An aspartate sits on a helix of the DUF4325 domain-containing protein from Acinetobacter, right beside a group of nonpolar side chains. This protein is our target, and the binder is a 119-residue nanobody that meets it with both its CDR loops and its framework. Every structure and binding outcome here is computed rather than measured.

Target sequence: MIKVFSLPYGDLASRTLAVPFRQMLETAFIEDKSSIIELDLKAVQSISESYADELFGILVKEFGVETVLDRMKIINADDYVLESIASVIDRRATNFC

Starting nanobody: QGQLVESGGGLVQPGGSLRLSCADAGSIGGILSMAWYRQAPGKERELVARIRRDGYKAYADFVKGRFTISRDNAKSTLYLQMNSLKPEDTAMYYCARMSSDRGSLEAYWGQGTRVTVSA

This is the structural model for those sequences.
């Protein structure tokens, strides 16, 4: 089953504003462990490190890097937004030490 | 589609050195970062080192200057130079690539190469 989500328009900068979206994704990961989560970033113009960490970094800490990369499909993002997200994912994959 | 093939693992004594290689056959543009991960039996996969597209390198705290990540763009090959190896470095080592493909984030993993550090 594919569950589809979208991030809001604009420059995503506030860690606090990322929390509801992260909680929504957490619920989707837990409800159906076989589901694919498709996250549409078409409207995103930029993303800060703090927003990306709250939304994606904490998911990596909770579910592990393999699970997040295997089940969450990020689509329609600009390359520099993807660079920021990738950097956060890699950084959080080291925090188990 | 890309395929990652690791090599260079083996059995080595404590204090020894190994150089891991990762051939990125069929390399596709849009590489965001490449990394080495490791997984010891019964543990989760953890990052060892990463190198971003812009050349920035980062290492896990346990590396403590012992390992060096590098990439040879001409050969499409990622390396991990491992010095002063310790028994706790014993693990399967995986090459990973994150790439963009038409706005999508794609992750690729190799099959792994085993590193065993024992007296």
């Amino acid at each position: 089953m594919i569950k589809v989500f979208s991030l809001p328009y604009g420059d995503l900068a506030s860690r606090t504003l990322a929390v509801p979206f992260r909680q929504m994704l957490e619920t989707a990961f837990i409800e159906d462990k076989s589901s694919i989560i498709e996250l549409d970033l078409k409207a995103v113009q930029s993303i800060s490190e703090s927003y990306a960490d709250e939304l994606f970094g904490i998911l990596v800490k909770e579910f592990g890097v393999e699970t997040v990369l295997d089940r969450m499909k990020i689509i329609n993002a600009d390359d520099y937004v993807l660079e920021s997200i990738a950097s956060v994912i890699d950084r959080r994959a080291t925090n188990f030490c | 589609q890309g395929q990652l093939v690791e090599s260079g693992g083996g059995l080595v004594q404590p204090g020894g050195s190994l150089r891991l290689s990762c051939a990125d056959a069929g390399s596709i543009g849009g590489i965001l970062s490449m990394a080495w991960y490791r997984q010891a039996p019964g543990k989760e996969r953890e990052l060892v080192a990463r190198i971003r597209r812009d050349g920035y390198k980062a290492y896990a705290d346990f590396v403590k200057g012992r390992f060096t990540i590098s990439r040879d763009n001409a050969k499409s090959t990622l390396y991990l130079q491992m010095n002063s190896l310790k028994p706790e470095d014993t693990a399967m080592y995986y090459c990973a690539r994150m790439s963009s493909d038409r706005g999508s984030l794609e992750a690729y993993w190799g099959q792994g190469t085993r590193v065993t550090v024992s007296a």

Numbering runs sequentially along each chain, not by an antibody scheme, and residues belong to the binder unless marked as the target's. The aspartate is target D90, initially met by S33, Y37 and R50. Each candidate is made from the best design so far, called the template.

## Candidate 1: R53S

When R53S is introduced into the template, predicted binding is essentially unchanged. In CDR2, R53 rests against target E83 and forms a salt bridge with it, while serine makes no lasting contact. That charge pair apparently adds little, as is common for salt bridges exposed to water. The template stays.

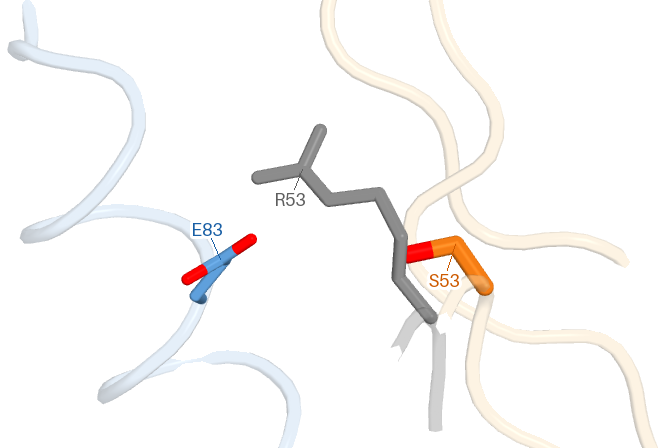
R53S beside target E83, with the old side chain in gray, the new one in orange and target residues in blue. Only one of the repeated predictions is pictured each time, with dashes for its possible hydrogen bonds; the text follows the consensus of the predictions, so the two can differ.

## Candidate 2: R53L and M98Q

The prediction for R53L with M98Q: a large setback. M98, in CDR3, normally lies against target L69, A86 and I89, but this variant has no reliable bound structure. Since R53 could be spared before, the likelier cause is polar glutamine on a nonpolar patch, though the edits are not separated.

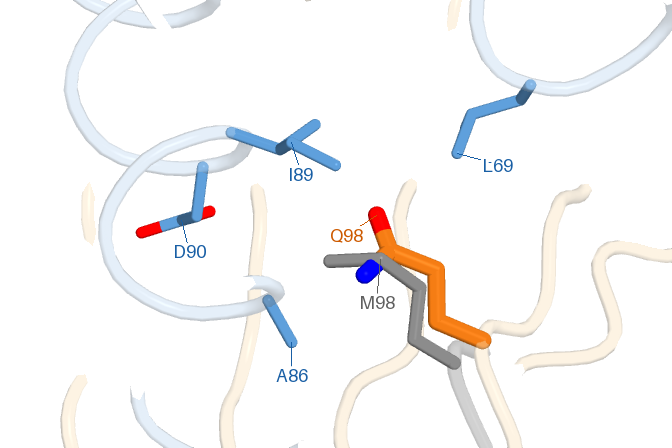
M98Q with target L69, A86, I89 and D90.

## Candidate 3: G103L and A107F

With G103L and A107F, both in CDR3, affinity is expected to fall sharply. In the template, G103 makes backbone hydrogen bonds with target N76 and A77, and A107 touches target L69. The variant cannot be placed with confidence. Either larger side chain might crowd a close fit, and leucine also restricts backbone shapes that glycine allows.

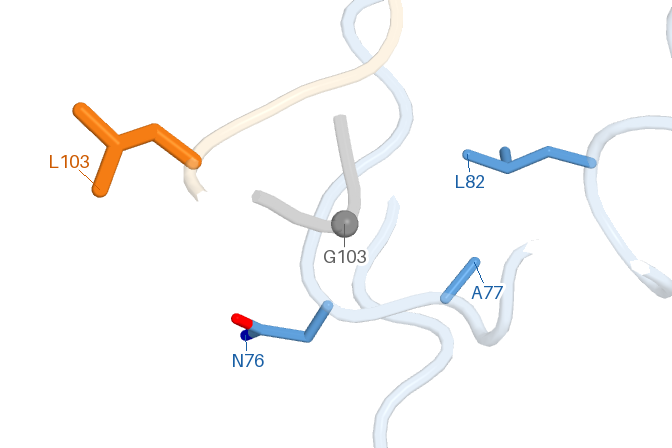
G103L laid onto the template's pose, near target N76, A77 and L82.

## Candidate 4: L105Q

In terms of predicted binding, L105Q makes the nanobody far inferior to the template. This CDR3 leucine nestles against target I74 and pairs with its backbone. Glutamine could offer the same backbone hydrogen bond, yet no dependable pose emerges, suggesting that the nonpolar side chain helps hold the loop in place.

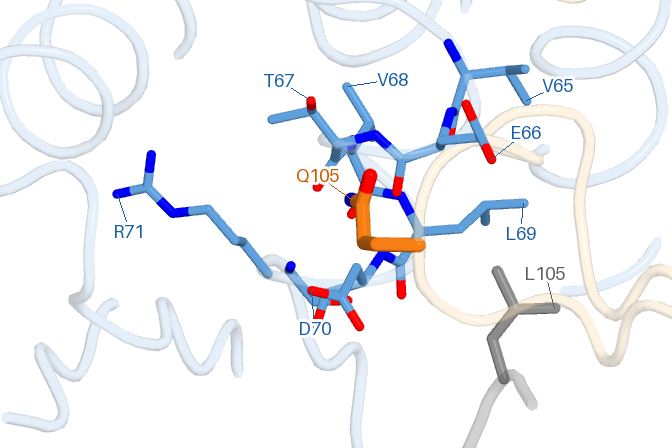
L105Q laid onto the template's pose, with target V65 through M72.

## Candidate 5: R53Y and S104A

Next to the template, the variant with R53Y and S104A is predicted to bind about equally well. Tyrosine gives up the salt bridge and only grazes target E83. At CDR3 position 104, alanine skims target I74, I75 and L82 just as serine does. Elsewhere, W109 gains a hydrogen bond to target D70. Both edited positions seem tolerant, and neither edit is kept.

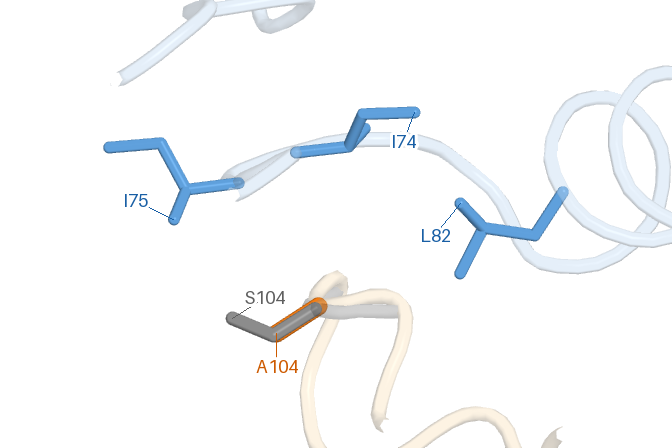
S104A with target I74, I75 and L82.

## Candidate 6: S104N

Introducing S104N leaves modelled binding about where it was. The longer asparagine settles against target I75, which serine hardly reaches. An added contact need not bring a net gain, and the template keeps its serine.

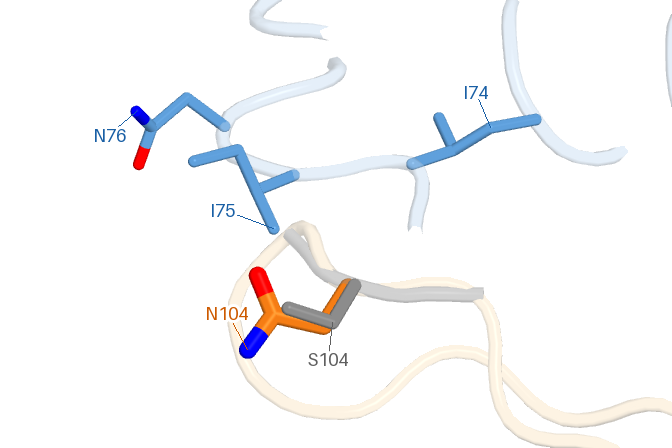
S104N with target I74, I75 and N76.

## Candidate 7: R50G and L105F

The computed verdict on R50G with L105F: a severe setback. Glycine removes the CDR2 side chain that lies against target D90, while phenylalanine puts a rigid ring where leucine fits against target I74. No convincing complex is found, and either edit or both could be responsible.

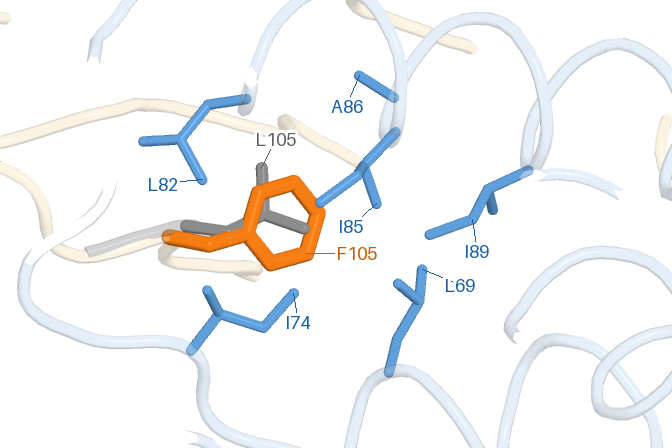
L105F with target L69, I74, L82, I85, A86 and I89.

## Candidate 8: Y56G

With Y56G, affinity is expected to increase. Neither tyrosine nor glycine at this CDR2 position holds a contact with the target. Nearby, R53 gains a salt bridge to target D79 and loses its packing against target E83. The contacts offer no clear explanation, although glycine may let the loop settle differently. This becomes the template.

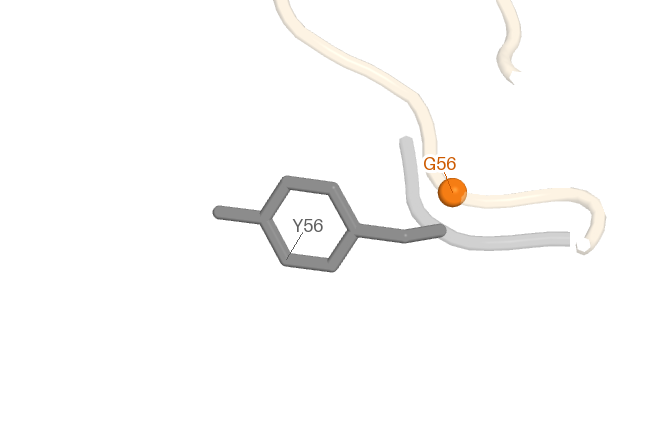
Y56G, with no target residue close enough to draw.

## Candidate 9: G30R and R52G

For predicted binding, G30R and R52G together make the nanobody superior to the template. The new CDR1 arginine forms a salt bridge with target D79, where glycine had no stable contact, while CDR2 position 52 loses its hydrogen bond to target S87.

The framework also shifts: K43 and E44 engage target N95, E46 meets target T94, and L47 loses its packing on target A93. The gain could come from the new charge pair, this reseating, or both. Both edits carry forward.

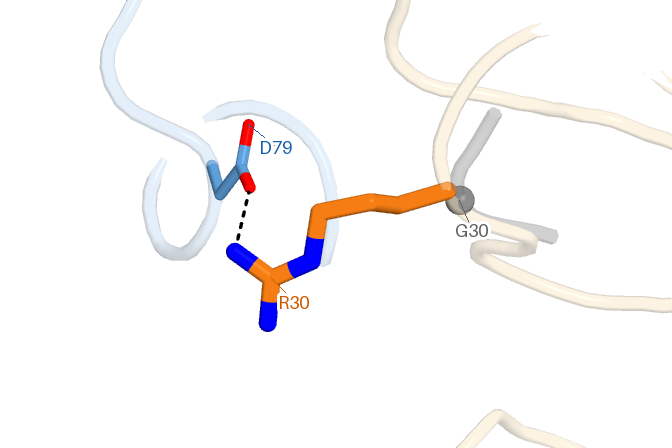
G30R with target D79.

## Candidate 10: R30Y and S33I

Compared with the template, the variant carrying R30Y and S33I in CDR1 is predicted to bind far worse. Tyrosine touches target D79 but cannot form a salt bridge. Isoleucine presses against target A86, S87 and D90, losing serine's hydrogen bond to that aspartate.

R50 gains a hydrogen bond to target S87, but L32 leaves target A86, and K43 and E44 release target N95. Covering a carboxylate with a nonpolar group is plausibly costly, though S33I is not tested alone.

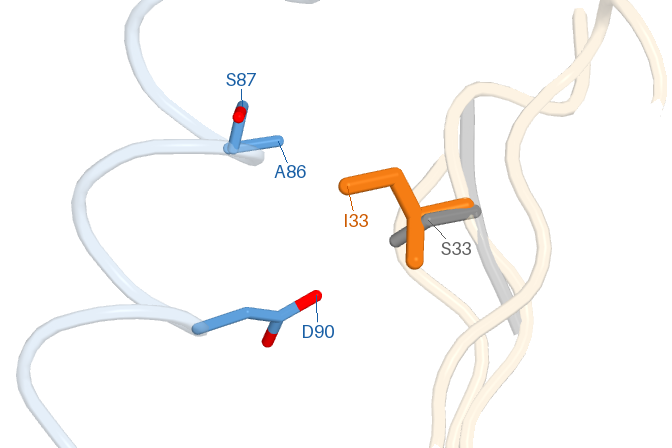
S33I with target A86, S87 and D90.

## Candidate 11: R50G

When R50G alone enters the template, computed binding weakens. Here R50 lies against target S87 and D90 and forms a salt bridge with the latter. Glycine does neither. Y37 also loses its hydrogen bond to target D90, and K43 and E44 lose target N95.

New contacts, from R30 to target E83 and from L47 to target A93 and T94, evidently do not compensate. The target's aspartate seems to need its polar partners, and R50 stays.

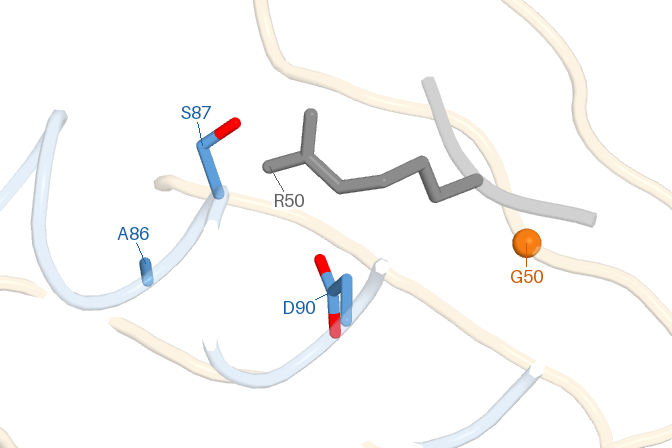
R50G with target A86, S87 and D90.

## Candidate 12: R30T and S104N

The prediction for R30T with S104N: an improvement. Asparagine rests on target I75 and hydrogen bonds to the backbone of target N76. Threonine only brushes target D79, which loses its salt bridges with both R30 and R53, and L32 slips off target A86.

The added hydrogen bond may help secure CDR3, but S104N alone was neutral on an earlier template, so neither edit can claim the credit. The pair joins the template.

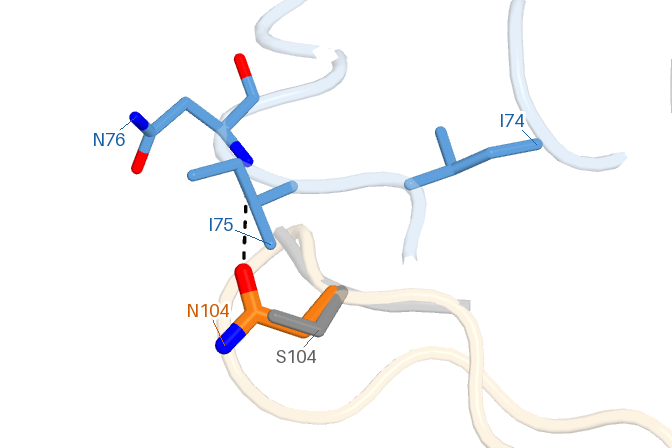
S104N alongside target I74, I75 and N76.

## Candidate 13: G103I and N104V

With G103I and N104V, predicted affinity drops steeply. Two branched side chains now occupy the segment that hydrogen bonds to target N76 and A77, and valine lacks asparagine's amide. No trustworthy pose results. Together with candidate 3, this suggests that position 103 needs glycine, although both candidates carry a second edit.

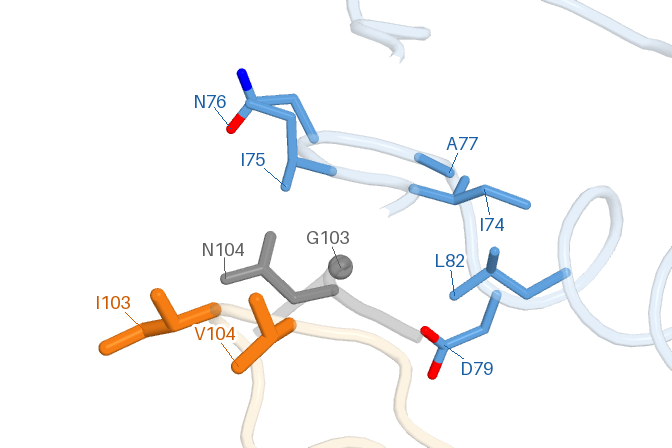
G103I and N104V laid onto the template's pose, with target I74 through A77, D79 and L82.

## Candidate 14: S100H and N104F

In terms of modelled binding, S100H and N104F leave the nanobody far inferior to the template. They replace two small CDR3 side chains that hydrogen bond to the target, S100 to D79 and N104 to the N76 backbone. Rings may be too bulky here, but the bound arrangement is too uncertain to tell.

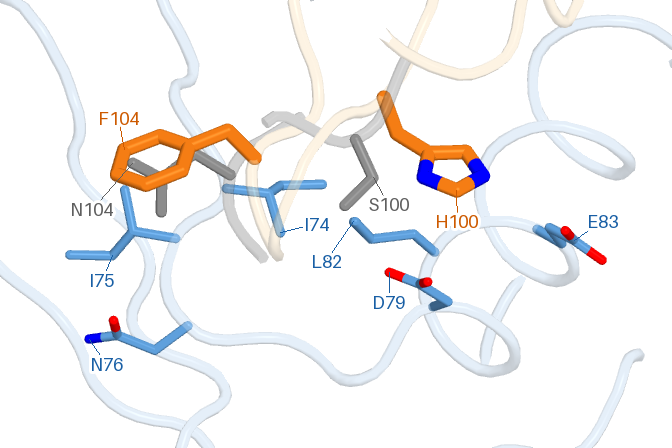
S100H and N104F with target I74, I75, N76, D79, L82 and E83.

## Candidate 15: R50K and R53H

Beside the template, the variant with R50K and R53H is expected to bind much worse. Lysine keeps the salt bridge to target D90 but no longer rests on target S87. Histidine scarcely reaches target E83, and L32 regains target A86.

Position 53 tolerated serine and tyrosine earlier, so lysine may be a poor substitute for the broad, flat tip of R50. The template has since changed, however, and the contacts do not fully explain so large a loss.

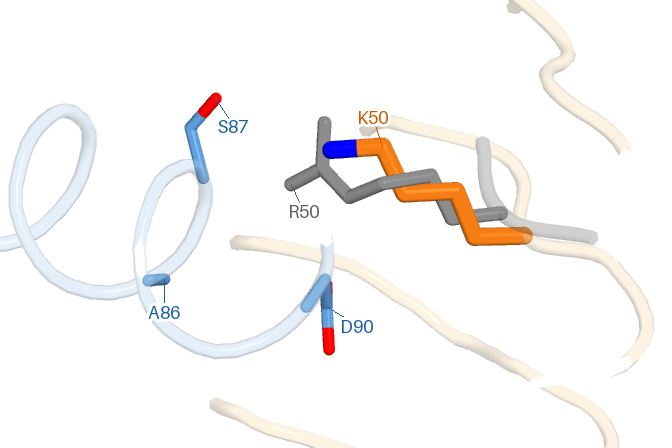
R50K with target A86, S87 and D90.

## Candidate 16: R53K and L105Y

Putting R53K and L105Y into the template greatly weakens predicted binding. Lysine preserves the charge that faces target E83, whereas tyrosine brings a ring and a hydroxyl to leucine's place beside target I74. No reliable pose is found, as with glutamine and phenylalanine there. Position 105 is therefore the likelier cause, perhaps requiring leucine's shape as well as its nonpolar character.

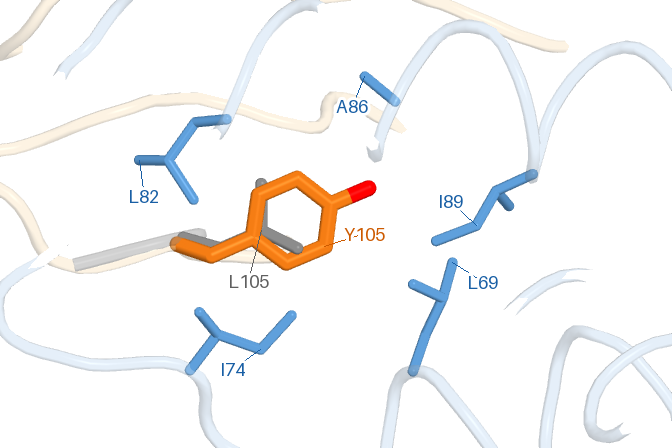
L105Y with target L69, I74, L82, A86 and I89.

## What this target wants

The best design overall is candidate 12, which is predicted to bind far better than the start and differs from it by G30T, R52G, Y56G and S104N.

Final sequence: QGQLVESGGGLVQPGGSLRLSCADAGSIGTILSMAWYRQAPGKERELVARIGRDGGKAYADFVKGRFTISRDNAKSTLYLQMNSLKPEDTAMYYCARMSSDRGNLEAYWGQGTRVTVSA

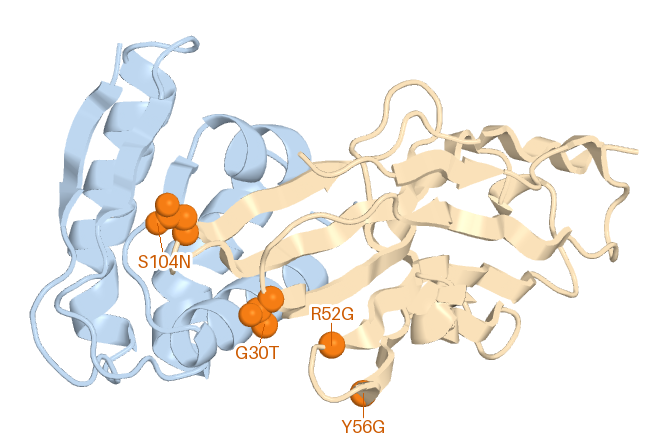
The whole final complex, with the target in pale blue, the binder in pale orange and side chains that differ from the start as orange spheres.

The predictions favor polar partners around target D90: hydrogen bonds from S33 and Y37, and a salt bridge from an arginine at position 50. Beside these they favor fitted nonpolar side chains, with L105 against target I74 and M98 on target L69, A86 and I89. CDR3 does best with small residues at S100, G103 and A107, while G103 and L105 pair with the target's backbone. Single edits support R50 and L105; Y37 is untested, and the others rest on paired edits. The unedited framework adds R45 against target E66 and contacts along target A93 to N95.

At the edges, the favored combination is glycine at 52 and 56, threonine at 30 and asparagine at 104, and more salt bridges to target D79 or E83 do not reliably help. The predictions argue against making the nonpolar anchors polar, adding bulk where CDR3 lies close to the target, and depriving target D90 of its partners.